# Fitting an antibody to a winged helix-turn-helix protein

A surface that mixes flexible lysines with exposed hydrophobic side chains poses a double problem: a binder must cover the nonpolar parts without leaving charged groups short of water or partners. The target here was such a surface, on an archaeal ArnR1-like winged helix-turn-helix domain-containing protein, and the binder was an antibody Fv. All structures and binding effects came from computation rather than experiment.

Target sequence: MQQRDRIYLVKDVLTRLVEQGELNQSTLVLYCRLNLTKHKEILDEMERNDFITKDESFNGKKLIITYNITENGIKFYKEILEPYEKFFPRKKIQE

Starting antibody: VH: EVKLEESGGGLVQPGGSMKLSCAASGFLFEFKYMDWVRQSPEKGLEWVAEIEYKPDGVAIHYAESVKGRFTVSRDDSKSSVYLQMNSLRAEDTGIYYCSGQVLRYWGQGTLVTVSA VL: QVVLTQSPGIMSASPGEKVTITCSASSSIDELYWFQQKPGTSPKLWIYSTYNTASGVPARFRGSGSGTSYSLTISRMEAEDAATYYCQQLSDNLYTFGGGTKLEIK

Predicted starting complex, target first:
Amino acid sequence: MQQRDRIYLVKDVLTRLVEQGELNQSTLVLYCRLNLTKHKEILDEMERNDFITKDESFNGKKLIITYNITENGIKFYKEILEPYEKFFPRKKIQE
Amino acid sequence: EVKLEESGGGLVQPGGSMKLSCAASGFLFEFKYMDWVRQSPEKGLEWVAEIEYKPDGVAIHYAESVKGRFTVSRDDSKSSVYLQMNSLRAEDTGIYYCSGQVLRYWGQGTLVTVSA
Amino acid sequence: QVVLTQSPGIMSASPGEKVTITCSASSSIDELYWFQQKPGTSPKLWIYSTYNTASGVPARFRGSGSGTSYSLTISRMEAEDAATYYCQQLSDNLYTFGGGTKLEIK
């Protein structure tokens, strides 16, 4: 029953990119506790809305995917997401 | 814009030899890895060989099914990769594709038929 | 060497239907690739690194999985999606492919 609302998931991603700069996909998944089966669509949508960019490079034969935050992503984080969580902090759900 | 074009296929008898060529245009030598992949109705897609370009040498790998019979090579001056096939068998029949950048780019293929 | 087993071998789907094609690996692998092939053409990279659509691939396509179990999903079947799909993996410098799944439109 412990699921993050979409807005907090997006904020977690942008927070890590603001703090760390670019992150490869594996590290972003680890730091943000993502499940790519469920959450890849959200990352794709963030890219489509120009909040993040995706870059691809090879390390040997392995394709490494890295994410960066855009100016629009920083603006959305600072002007929308930070104020939103200040008034609507995440809560632990008890049942 | 990368284009790969295979040639040299045709009909050959069992035990015979054939040399395939793959000509590249565009940014060929940005690709460290060039591969040969073949396809038949019976076995589907099957990787055959790979050649890696390195400044101080090359690394070459073969599928077990062709090791000792096939030789992959490259000629940088002609922007080309080759597959020398010896001791051909009926099971080597198929369409042979040249592929680059870890199977990201593919040519149109050239048909090799090994039949009596 | 890693053997990839695709299921089903052949399937049909009506327009708008959700389609799932599976690929099982004989041992754990790090990631999986998918290729689309239509008759008379070479294979095209469709999904790379398990989750990522290649350039020009419609958003209705999704890849998923880990370990030994992987899937390609089409959220809503379109007539143009009729093709043969192959999974592919790379480990220890050996490329192996699944046997293919022929997807037909009803």

Numbering runs sequentially along each chain. Antibody residues are labelled VH or VL, and unlabelled residues belong to the target. Each variant was built on, and compared with, the best design so far, called the template.

## 1. VH Y33I and VL E31D

VH Tyr33, in CDR-H1, lay against the target loop residues Gly60 and Lys61, while VL Glu31, in CDR-L1, had no stable contact. The pair was predicted to weaken binding greatly. No reliable binding arrangement emerged, so new contacts could not be read. Isoleucine may cover this loop less well than a flat ring.

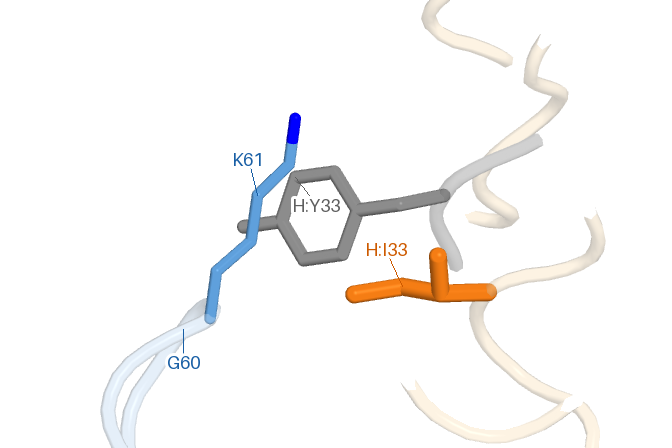
VH Y33I near Gly60 and Lys61, with the old side chain gray, the new one orange and target residues blue. Only one of the repeated predictions is pictured each time, with dashes for its possible hydrogen bonds; some don't hold up in repeat predictions, and the text doesn't count them.

## 2. VH Y33Q and VL Y51S

VH Tyr33 covered the same loop, and VL Tyr51, in CDR-L2, rested on the helical residues Leu36 and Lys40. Replacing both was predicted to weaken binding sharply. The complex could not be modelled with confidence, plausibly because two separate patches had lost their aromatic cover.

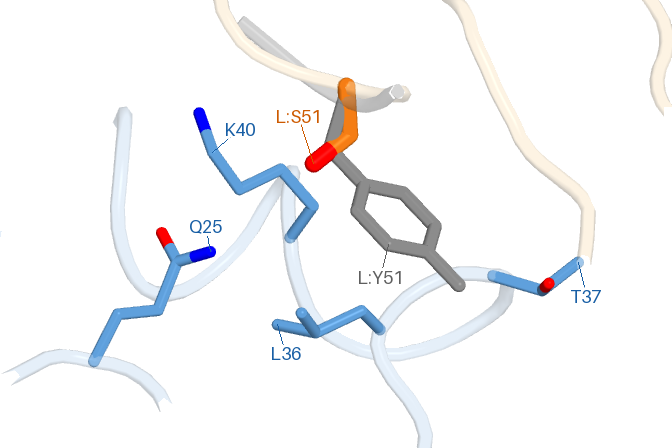
VL Y51S beside Leu36, Thr37 and Lys40.

## 3. VH Y33R and VL Y48S/N52R

Alongside the change at VH Tyr33 over the loop came two in VL. Framework residue VL Tyr48 hydrogen-bonded to Glu56 and packed against Leu63, while VL Asn52 in CDR-L2 grazed Gln25, Lys40, Lys54 and Ile65. A large weakening of binding was predicted, with no dependable pose. Two rings were gone, and both arginines probably faced repulsion from lysines.

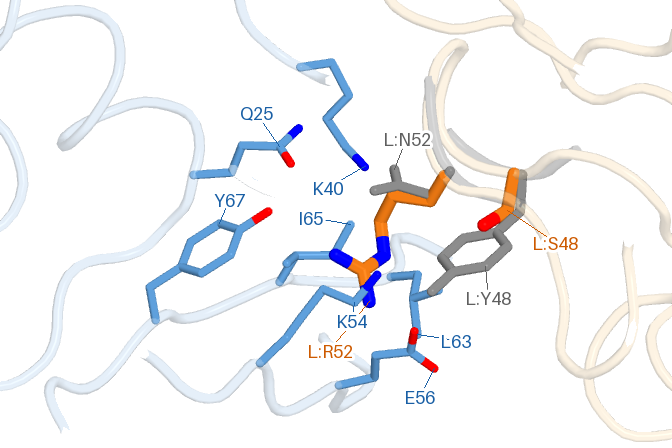
VL Y48S/N52R among Gln25, Lys40, Glu56 and Leu63.

## 4. VL Y48P/S49K/N93I

VL Tyr48 engaged Glu56 and Leu63, VL Ser49 in CDR-L2 brushed Leu63 and Ile65, and VL Asn93 in CDR-L3 hydrogen-bonded to Lys61. This variant was predicted to weaken binding, and its placement was uncertain. Neither proline nor isoleucine could replace the side-chain hydrogen bonds, and proline might also have distorted the framework.

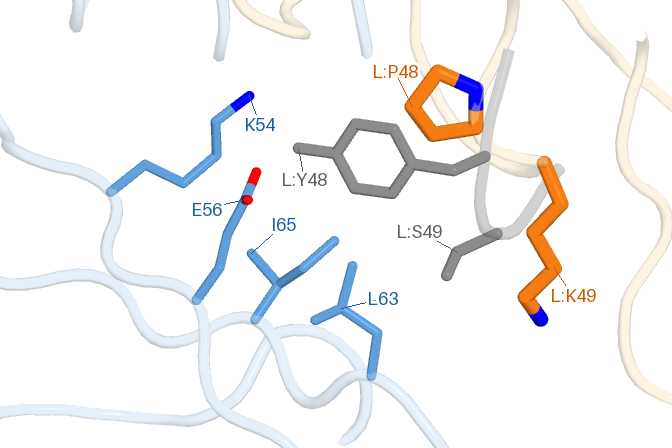
VL Y48P/S49K near Glu56, Leu63 and Ile65.

## 5. VL T53Q/L90Y

VL Thr53, in CDR-L2, made no lasting contact, and VL Leu90, in CDR-L3, packed against Lys61. Together the mutations were predicted to strengthen binding, and the variant became the template.

VL Gln53 hydrogen-bonded to Lys40, while VL Tyr90 both packed against Lys61 and hydrogen-bonded to it. Elsewhere, VL Asn52 gained a bond to Gln25, and VL Tyr95 replaced VL Asn93 as a partner for Lys61. The richer polar network may explain the gain, though neither mutation was tested alone.

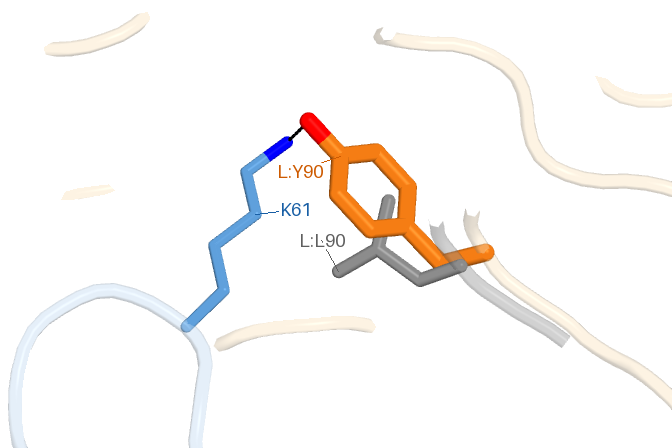
VL L90Y next to Lys61.

## 6. VH Q101Y and VL Y48R

VH Gln101, in CDR-H3, lay against Phe58, and VL Tyr48 now touched Ile65 as well as Glu56 and Leu63. Binding was predicted to weaken substantially, and no convincing complex formed. Arginine could in principle pair with Glu56, but probably suited the two hydrophobic residues poorly. The new VH ring might also have crowded Phe58.

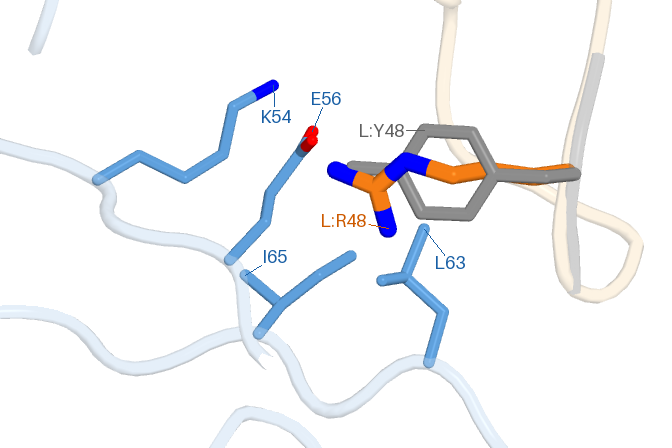
VL Y48R facing Glu56, Leu63 and Ile65.

## 7. VH Y33W/R104Y and VL S49R

VH Tyr33 covered Gly60 and Lys61, VH Arg104 in CDR-H3 formed a salt bridge with Glu56, and VL Ser49 skimmed Leu63. The prediction was for stronger binding, so all three mutations were carried forward.

VH Trp33 kept the loop contacts, and VH Tyr104 packed against Phe58 and Leu63, while VH Val102 lost touch with Phe58. VL Arg49 lay against Lys62 despite their like charges. Added aromatic packing may have outweighed both that repulsion and the lost salt bridge.

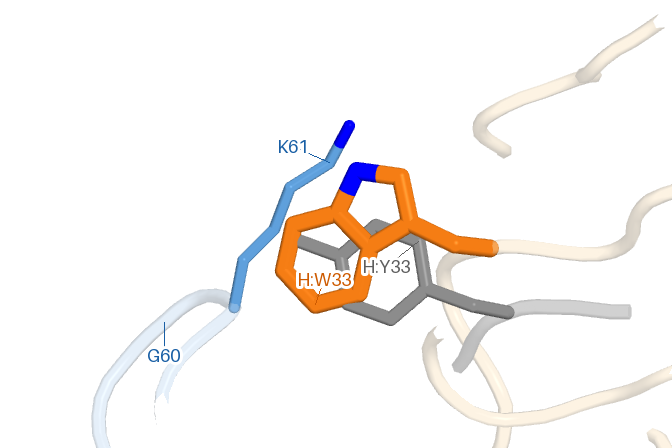
VH Y33W over Gly60 and Lys61.

## 8. VH E50Q and VL Y48S

VH Glu50, in CDR-H2, formed a salt bridge with Lys61, and VL Tyr48 spanned Glu56, Leu63 and Ile65. These mutations were predicted to weaken binding severely, leaving the pose unresolved. Glutamine keeps glutamate's shape without its charge, and serine is far shorter than tyrosine, so two anchors were probably lost at once.

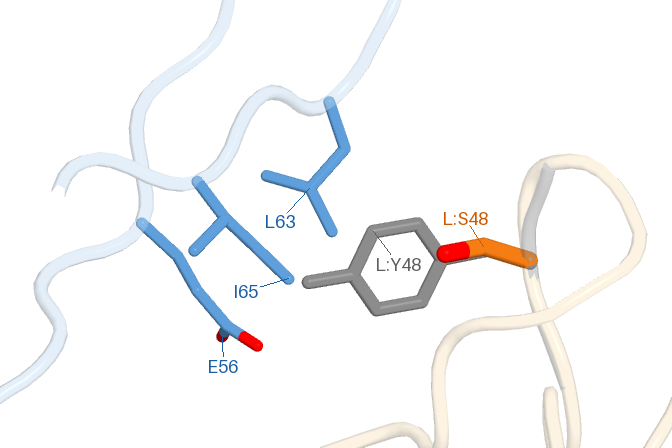
VL Y48S opposite Glu56, Leu63 and Ile65.

## 9. VL Y48Q/Y90S

VL Tyr48 contacted Glu56, Leu63 and Ile65, while VL Tyr90 held Lys61 by packing and a hydrogen bond. Much weaker binding was predicted, without a trustworthy model of the complex. Both replacements can form hydrogen bonds, which suggests that polar groups alone could not make up for the lost reach and nonpolar surface.

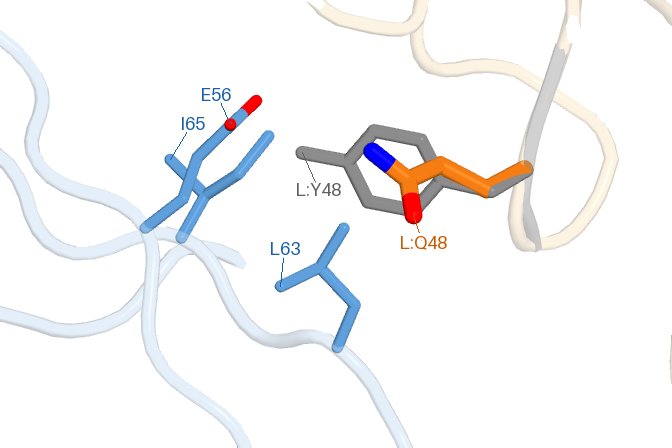
VL Y48Q near Glu56, Leu63 and Ile65.

## 10. VL Y51M/N52L

VL Tyr51 rested on Leu36, and VL Asn52 hydrogen-bonded to Gln25 while touching Ile65. The exchange was predicted to weaken binding considerably, and the antibody found no well-defined position. Leucine cannot supply asparagine's hydrogen bond, and flexible methionine may have been a poor substitute for a rigid ring.

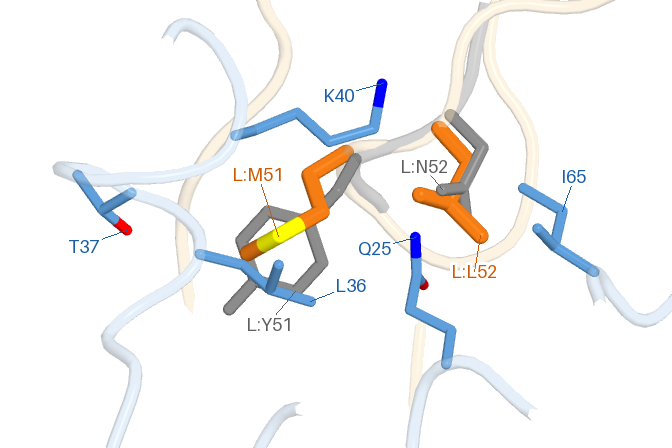
VL Y51M/N52L around Gln25, Leu36 and Ile65.

## 11. VH Y104L and VL Y48S/Y51N

VH Tyr104 packed against Phe58 and Leu63, VL Tyr48 engaged Glu56, Leu63 and Ile65, and VL Tyr51 touched Leu36. For this variant, predicted binding weakened steeply and no credible pose remained. Three smaller side chains probably left much of the hydrophobic surface uncovered.

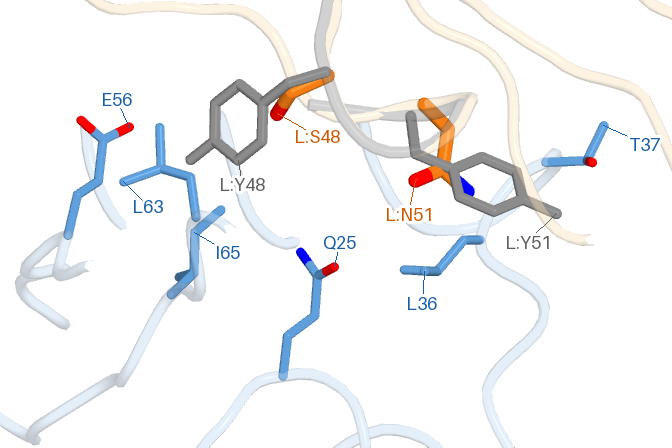
VL Y48S/Y51N with Leu36, Glu56, Leu63 and Ile65.

## 12. VH F29S and VL Y51F

VH Phe29, in CDR-H1, had no persistent target contact, whereas VL Tyr51 lay on Leu36. The combination was predicted to strengthen binding and became the template.

VL Phe51 kept the Leu36 contact, and VH Ser29 likewise made no stable contact. The tyrosine hydroxyl thus appeared dispensable beside a nonpolar partner, but the unchanged contacts did not explain the gain.

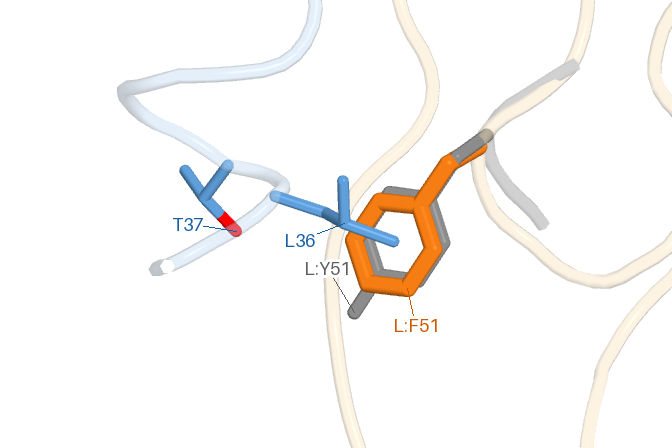
VL Y51F beside Leu36 and Thr37.

## 13. VH E50Q/Y104G and VL Y90N

VH Glu50 and VL Tyr90 both engaged Lys61, and VH Tyr104 covered Phe58 and Leu63. Changing all three was predicted to weaken binding drastically, and the modelled placement was unreliable. Lys61 lost its countercharge, and glycine presumably left a gap over the hydrophobic pair.

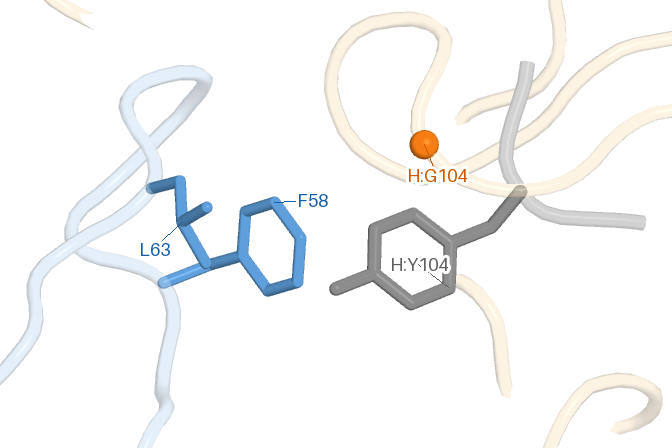
VH Y104G near Phe58 and Leu63.

## 14. VL R49S/N52D/Y90W

VL Arg49 lay against Lys62, VL Asn52 contacted Gln25 and Ile65, and VL Tyr90 hydrogen-bonded to Lys61. Binding was predicted to become far weaker, with no settled arrangement. Any relief from removing the like-charge pair was apparently outweighed, perhaps by placing a charge beside Ile65 or a bulkier ring beside Lys61.

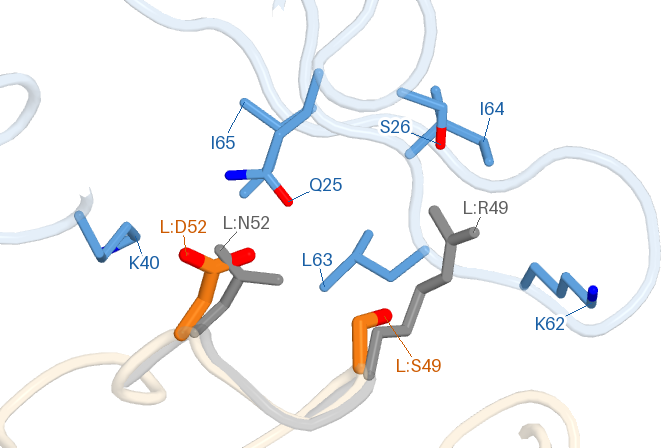
VL R49S/N52D among Gln25, Lys62 and Ile65.

## 15. VH Y53K/V102P and VL Y90L

VH Tyr53, in CDR-H2, had no regular contact. VH Val102 in CDR-H3 and VL Tyr90 both packed against Lys61, the tyrosine also hydrogen-bonding to it. These mutations were predicted to strengthen binding and were kept.

VH Pro102 preserved the Lys61 packing, VH Lys53 made no stable contact, and the restored VL Leu90 only grazed Lys61. The contacts offered no clear explanation, although proline may have stiffened CDR-H3 in a useful shape. The VL Tyr90 hydrogen bond was evidently not essential in this setting.

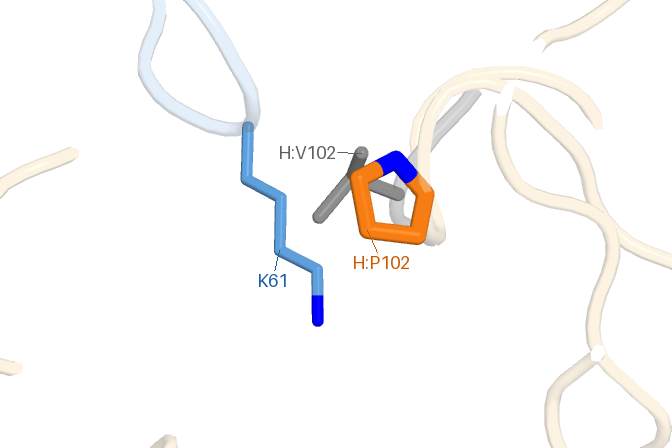
VH V102P next to Lys61.

## The resulting design

Variant 15 was the best overall, with a confidently modelled interface and far stronger predicted binding than the starting antibody. It carried VH F29S/Y33W/Y53K/V102P/R104Y and VL S49R/Y51F/T53Q.

Final antibody: VH: EVKLEESGGGLVQPGGSMKLSCAASGFLSEFKWMDWVRQSPEKGLEWVAEIEKKPDGVAIHYAESVKGRFTVSRDDSKSSVYLQMNSLRAEDTGIYYCSGQPLYYWGQGTLVTVSA VL: QVVLTQSPGIMSASPGEKVTITCSASSSIDELYWFQQKPGTSPKLWIYRTFNQASGVPARFRGSGSGTSYSLTISRMEAEDAATYYCQQLSDNLYTFGGGTKLEIK

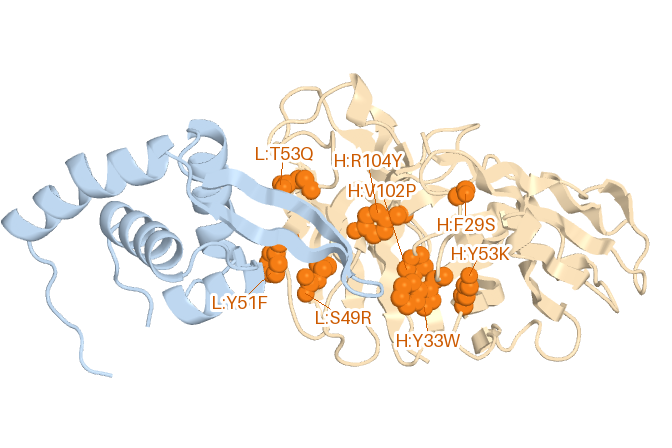
The whole final complex, with the target pale blue, the antibody pale orange and side chains that differ from the start as orange spheres.

## What the target asks of a binder

Every variant combined mutations, so preferences at single positions remain inferences. Around Gly60 and Lys61, the predictions favored an aromatic side chain at VH 33, an acid at VH 50 and compact packing from VH Pro102. In the final model, VL Tyr95 also hydrogen-bonded to Lys61, VH Gln101 packed against Phe58 and bonded to the Gly60 backbone, and VL Glu31 formed a salt bridge with Lys62.

Over the strands, the predictions favored tyrosines at VH 104, covering Phe58 and Leu63, and at VL 48, combining a hydrogen bond to Glu56 with packing on Leu63 and Ile65. Every variant that replaced VL Tyr48 was predicted to bind more weakly.

On the helices, they favored a ring at VL 51 against Leu36, with neutral amides at VL 52 and VL 53 for Gln25 and Lys40. Framework residue VL Arg62 retained its hydrogen bond to the Thr37 backbone.

The predictions argued against trading the rings at VH 33, VH 104, VL 48 or VL 51 for nonaromatic side chains, neutralizing VH Glu50, or replacing the amide at VL 52. Overall, they favored aromatic cover for the target's nonpolar surfaces, bordered by polar partners for its charges.